# A nanobody against an archaeal SprT-like domain protein

The starting design was a 112-residue nanobody that lay against a largely helical surface of its target, an SprT-like domain-containing protein from Archaea. All structures and binding outcomes described here were computed, and none was measured.

Target sequence: MRDNNWLESTFETIYEKLIPEIERENEITIRFGKFWKNKFGQISLQKDGSSQILINSFFRNKEIPEYIIHTTIAHELIHYMHGFQSPREQQFRYPHQGNIVNKELKKRGFGQLLELEKNWVRTIWWPTHKSLSSQRKSHMLFTD

Starting nanobody: EVQLVESGGGLVQAGGSLRLSCVASGITISNSVMAWYRQPPGNERDWVATIFLDLAYYADSVKGRFTVSRDNAKNTLYLQMNSLEPEDTATYYCWDDDNQIWGQGTLVTVSS

Residues are numbered sequentially along each chain, without an antibody numbering scheme.

CDR2 supplied most of the starting contacts. Binder L53 and L55 lay against target K17, L55 also reached target T13, and binder D54 formed a salt bridge with K17. Binder F52 rested on target G109 and F110. Binder Y57 packed against target Y67, H70 and L113 and hydrogen-bonded to H70.

Beside these, framework W47 covered target Y67 and L116. Target Q112 made hydrogen bonds with binder Y37, T50 and, through its backbone, D97. Each variant was built on and compared with the best design so far, called the template.

## L53->W and Q100->K

With L53->W and Q100->K in place, the binder was predicted to outperform the starting design by a wide margin. In CDR2, tryptophan lay against target K17 as leucine had, and its broad indole ring may have covered the lysine's aliphatic stem better. Position 100, in CDR3, made no lasting target contact as either residue. The two effects could not be separated, and both substitutions entered the template.

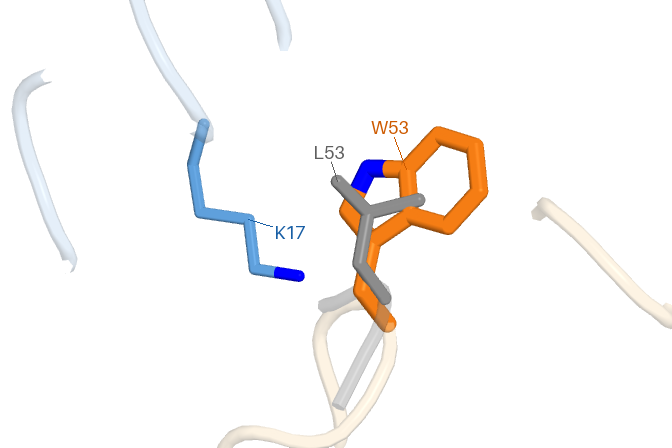
L53->W beside target K17, with the old side chain in gray, the new one in orange and target residues in blue. These views use one predicted model apiece and draw its polar contacts as dashes; the text counts only contacts that most of the models share.

## F52->I

The predicted effect of F52->I on binding was neutral. In the template, the phenylalanine touched target F110 and L113. Isoleucine kept F110 and exchanged L113 for G109, while binder W53 gained contact with F110. An aromatic ring thus seemed dispensable on this hydrophobic patch. The template was unchanged.

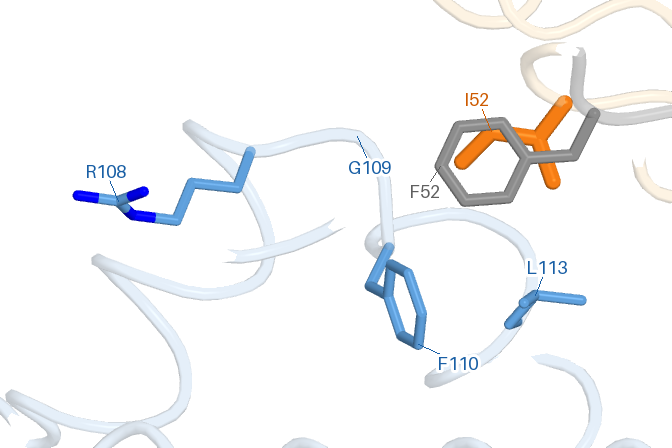
F52->I with target R108, G109, F110 and L113.

## V33->E

In the V33->E variant, predicted recognition of the target was much poorer. The CDR1 valine had only grazed target G109 and Q112, and with glutamate no reliable binding mode emerged. A longer, charged side chain may have been hard to accommodate so near the target backbone. Valine was retained.

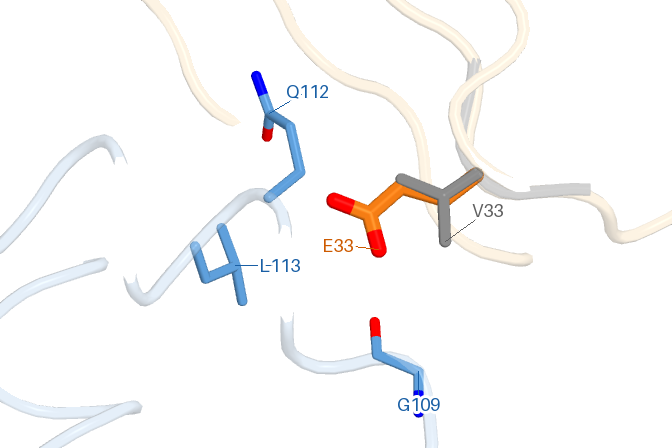
V33->E overlaid on the template's pose, with target G109, Q112 and L113.

## Y57->P

Modelling indicated that Y57->P greatly weakened the interface. The tyrosine's hydrogen bond to target H70 and its packing against Y67, H70 and L113 gave way to an uncertain placement of the whole binder. Proline offers neither an aromatic ring nor a hydroxyl, and it may also have distorted the CDR2 backbone. It was not adopted.

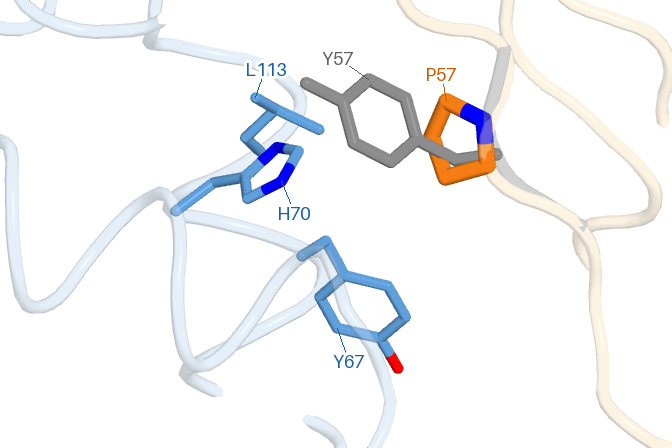
Y57->P overlaid on the template's pose, with target Y67, H70 and L113.

## W53->D and Y57->L

With W53->D and Y57->L, binding was expected to fall far below that of the template, and the complex could not be placed with confidence. Aspartate might in principle have paired with target K17, but it lacked the tryptophan's nonpolar face. Leucine remained hydrophobic but could not reproduce the hydrogen bond to target H70. Either loss could have been responsible, and neither substitution was kept.

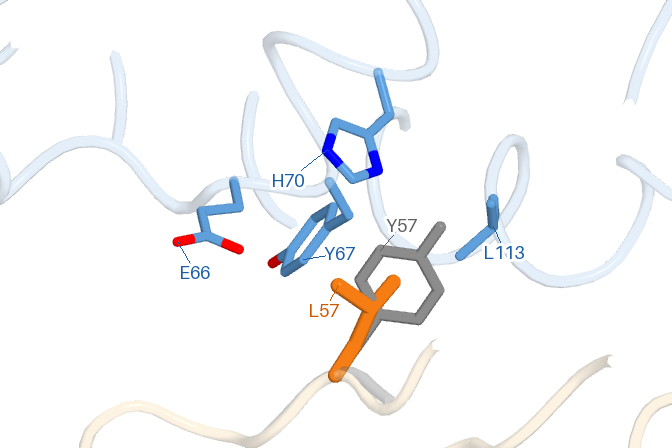
Y57->L overlaid on the template's pose, with target E66, Y67, H70 and L113.

## V33->G and Y57->D

Carrying V33->G and Y57->D, the binder was predicted to underperform the template severely, with no dependable pose. Glycine removed a side chain that had made only slight contact. Aspartate put a charge where the tyrosine ring had met target Y67 and L113, plausibly the greater cost, although the pairing left this unresolved. Both were discarded.

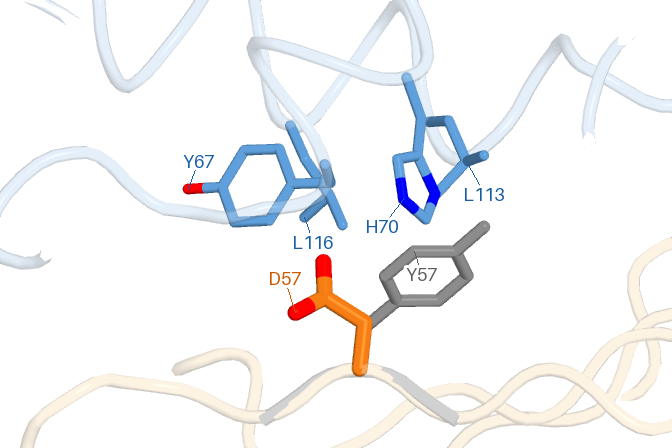
Y57->D overlaid on the template's pose, with target Y67, H70, L113 and L116.

## L55->Q and Y57->L

The computed effect of L55->Q with Y57->L was a large reduction in binding. Glutamine replaced the nonpolar side chain lying on target T13 and K17, while leucine again displaced the tyrosine at target H70. No convincing complex was obtained, and the template stood. Both variants containing L57 had now fared badly, which cast suspicion on it without isolating it.

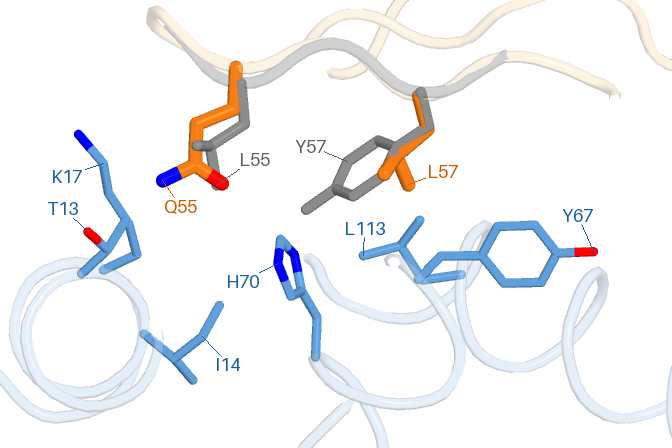
L55->Q and Y57->L overlaid on the template's pose, with target T13, I14, K17, Y67, H70 and L113.

## F52->D, D54->Y, L55->I and Y57->D

In the variant combining F52->D, D54->Y, L55->I and Y57->D, modelled recognition was far poorer and the binder's position was uncertain. Two aromatic residues that had met hydrophobic target surface became carboxylates, and the charge that had paired with target K17 was removed. The leucine's replacement by its isomer was chemically mild by comparison. No single cause could be assigned, and none of the four was carried forward.

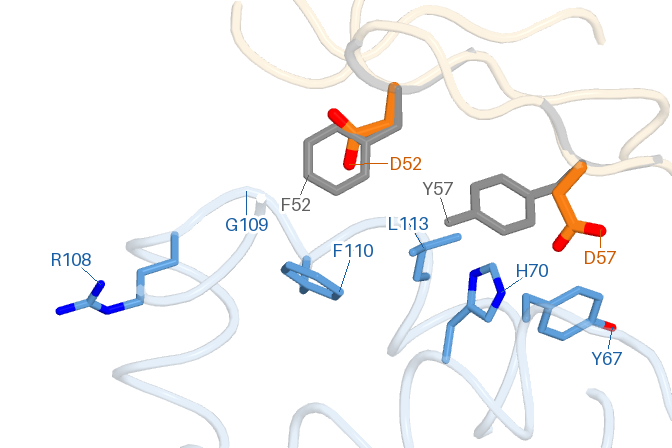
F52->D and Y57->D overlaid on the template's pose, with target Y67, H70, R108, G109, F110 and L113.

## Y57->F and D97->N

Y57->F together with D97->N was predicted to weaken the interface greatly. Phenylalanine preserved the ring but lacked the hydroxyl for bonding to target H70. Asparagine neutralized a CDR3 residue that had rested against target Q112. Although both substitutions were conservative, no reliable pose remained, suggesting that the hydroxyl, the charge or both mattered. The template kept Y57 and D97.

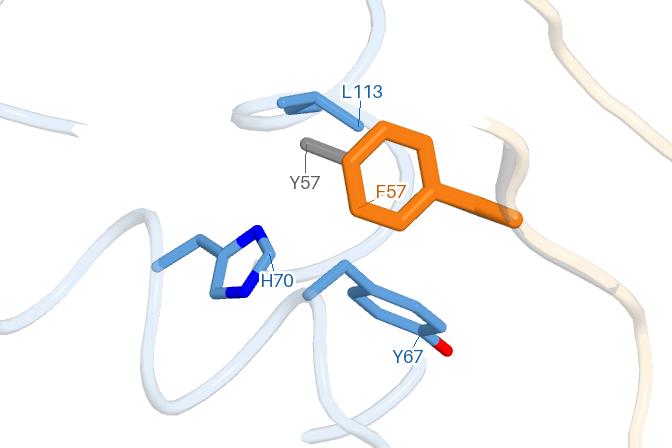
Y57->F overlaid on the template's pose, with target Y67, H70 and L113.

## L55->I

With L55->I alone, binding was expected to stay about level with the template. Leucine had packed against target T13 and K17, whereas isoleucine only brushed these and H70. The looser fit had little apparent cost, suggesting that leucine's exact shape was unimportant here. Leucine nevertheless remained in the template.

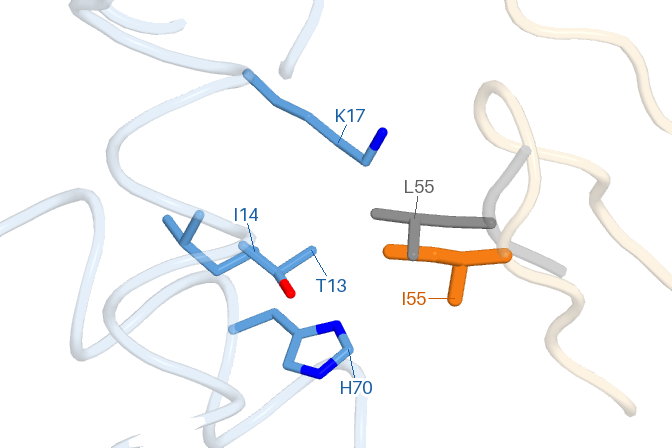
L55->I with target T13, I14, K17 and H70.

## D54->N

With D54->N in place, the binder was predicted to underperform the template. The salt bridge to target K17 became a hydrogen bond. Since the two side chains are nearly the same size, the lost charge attraction was the likely cause. Aspartate was retained.

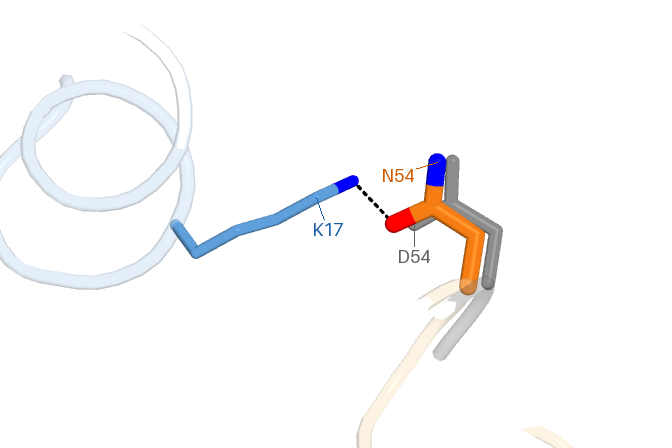
D54->N beside target K17.

## F52->Y and Y57->T

The predicted effect of F52->Y with Y57->T was a steep reduction in binding, leaving no well-defined complex. Position 52 acquired a hydroxyl near hydrophobic target F110 and L113. Threonine kept a hydroxyl at position 57, but was probably too short to span target Y67, H70 and L113 as tyrosine had. The pair was set aside, its separate effects unknown.

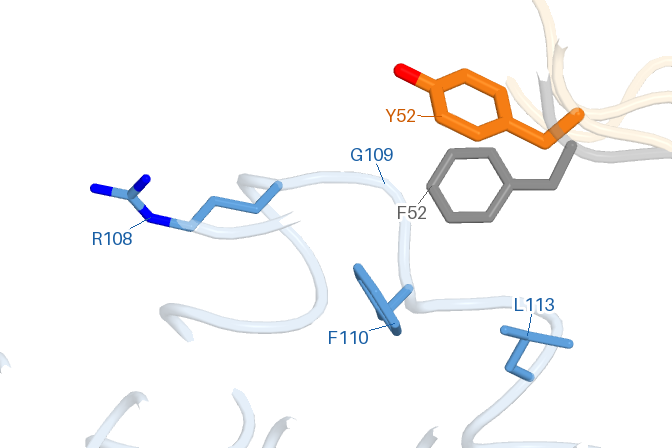
F52->Y overlaid on the template's pose, with target R108, G109, F110 and L113.

## V33->T

In the V33->T variant, predicted recognition of the target was better. Where valine had made only glancing contact, threonine hydrogen-bonded to the backbone of target G109, a loop residue. Binder F52 also gained contact with target K17. Unlike glutamate, threonine is neutral and close to valine in shape, so it probably added a polar interaction without crowding the site. This variant became the template.

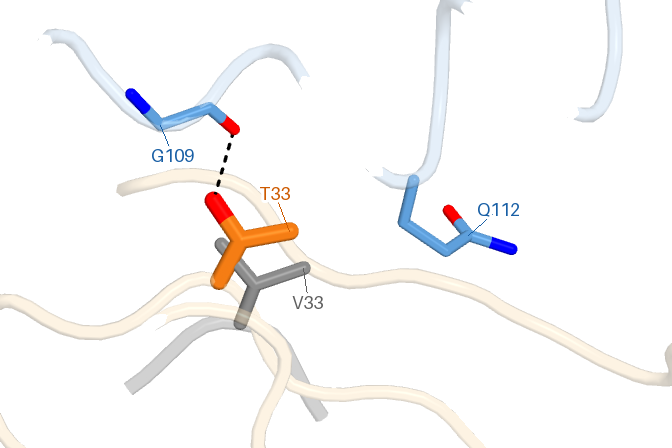
V33->T with target G109 and Q112.

## F52->M

Modelling indicated that F52->M left binding essentially intact. In the new template, phenylalanine touched target K17, G109, F110 and L113, and methionine kept only the last two. Binder W53 meanwhile gained target L18 and F110, perhaps offsetting the loss. The template did not change.

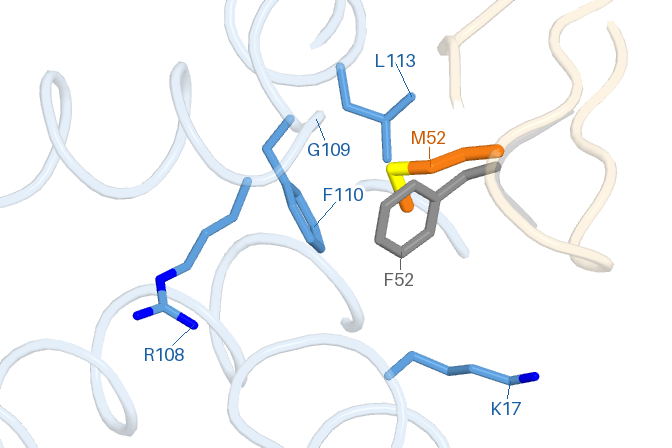
F52->M with target K17, R108, G109, F110 and L113.

## F52->L

With F52->L, binding was expected to increase relative to the template. Leucine kept target G109 and F110 and gave up K17 and L113, while binder W53 again reached L18 and F110. A smaller neighbor may have let the tryptophan settle onto the hydrophobic surface. However, W53 had also gained contacts beside isoleucine and methionine, so the contacts did not explain leucine's advantage. L52 was carried forward.

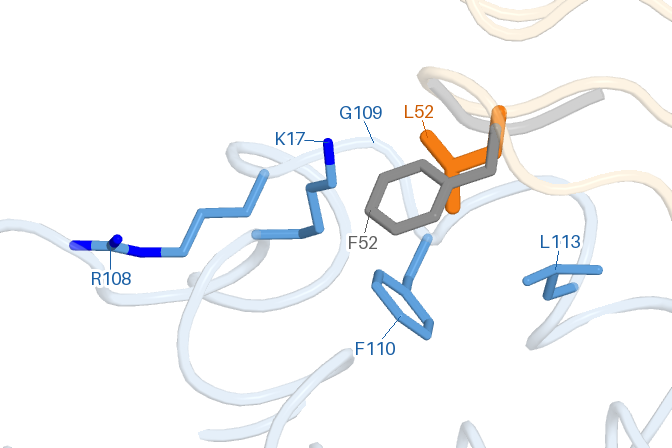
F52->L with target K17, R108, G109, F110 and L113.

## S30->R, N31->D, L55->F and D98->Q

With S30->R, N31->D, L55->F and D98->Q, the binder was predicted to outperform the template. L55 had by then touched only target T13, whereas phenylalanine covered T13, I14 and H70. CDR1 positions 30 and 31 made no persistent target contact before or after. In CDR3, Q98 lightly touched target K106 and K107, where aspartate had made no stable contact.

Elsewhere, binder W53 gained target I14 and binder Y57 gained target E66. Binder L52 lost target G109, and the salt bridge from binder D54 to K17 disappeared. Broader nonpolar packing may have outweighed these losses, but no substitution was tested alone. All four were kept.

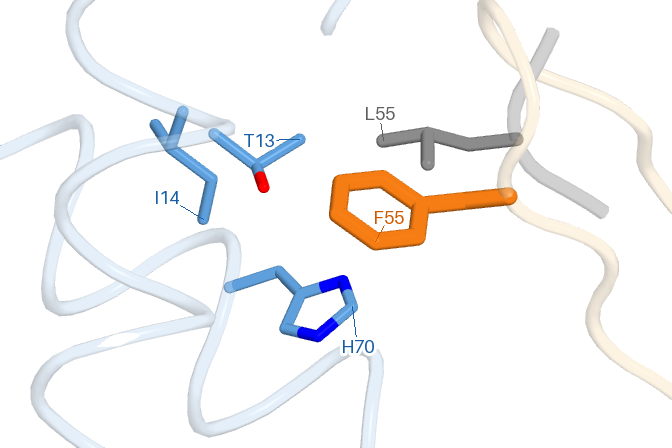
L55->F with target T13, I14 and H70.

## The final design

This last variant was the best overall, with a confidently modelled interface and far better predicted binding than the starting design. It carried S30->R, N31->D, V33->T, F52->L, L53->W, L55->F, D98->Q and Q100->K.

Final nanobody: EVQLVESGGGLVQAGGSLRLSCVASGITIRDSTMAWYRQPPGNERDWVATILWDFAYYADSVKGRFTVSRDNAKNTLYLQMNSLEPEDTATYYCWDDQNKIWGQGTLVTVSS

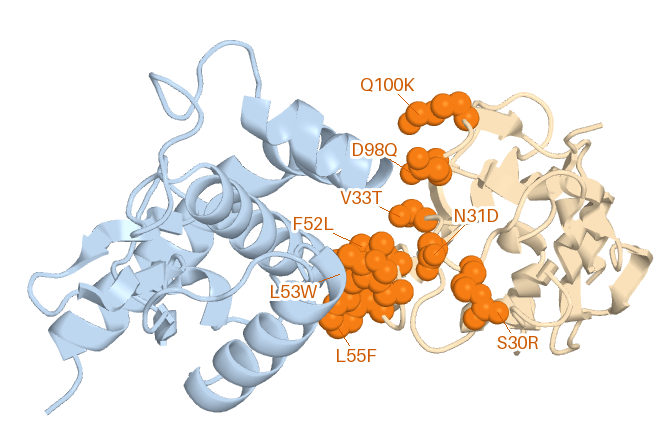
The final complex, with the target in pale blue, the binder in pale orange and side chains that differ from the start as orange spheres.

## What the target asked of a binder

The predictions favored a largely hydrophobic CDR2, with tyrosine at binder position 57 packing against target Y67, H70 and L113 and hydrogen-bonding to H70. Every variant lacking it fared much worse, although only proline was tested alone. Leucine did best at 52, against target F110, where isoleucine and methionine were tolerated. The best design also spread W53 over target I14, K17, L18 and F110, and F55 over T13, I14 and H70, though neither residue's benefit was isolated.

Among polar contacts, the predictions favored a small, neutral hydrogen-bonding residue at binder position 33, facing the target G109 backbone. Aspartate was preferred to asparagine at 54, although its salt bridge was absent from the final model. Binder Y37, T50 and D97 engaged target Q112 in both the starting and final designs, with W47 covering target Y67 and L116.

The computed outcomes argued against replacing binder Y57, against glutamate at 33 and, less certainly, against carboxylates in place of the hydrophobic residues of CDR2.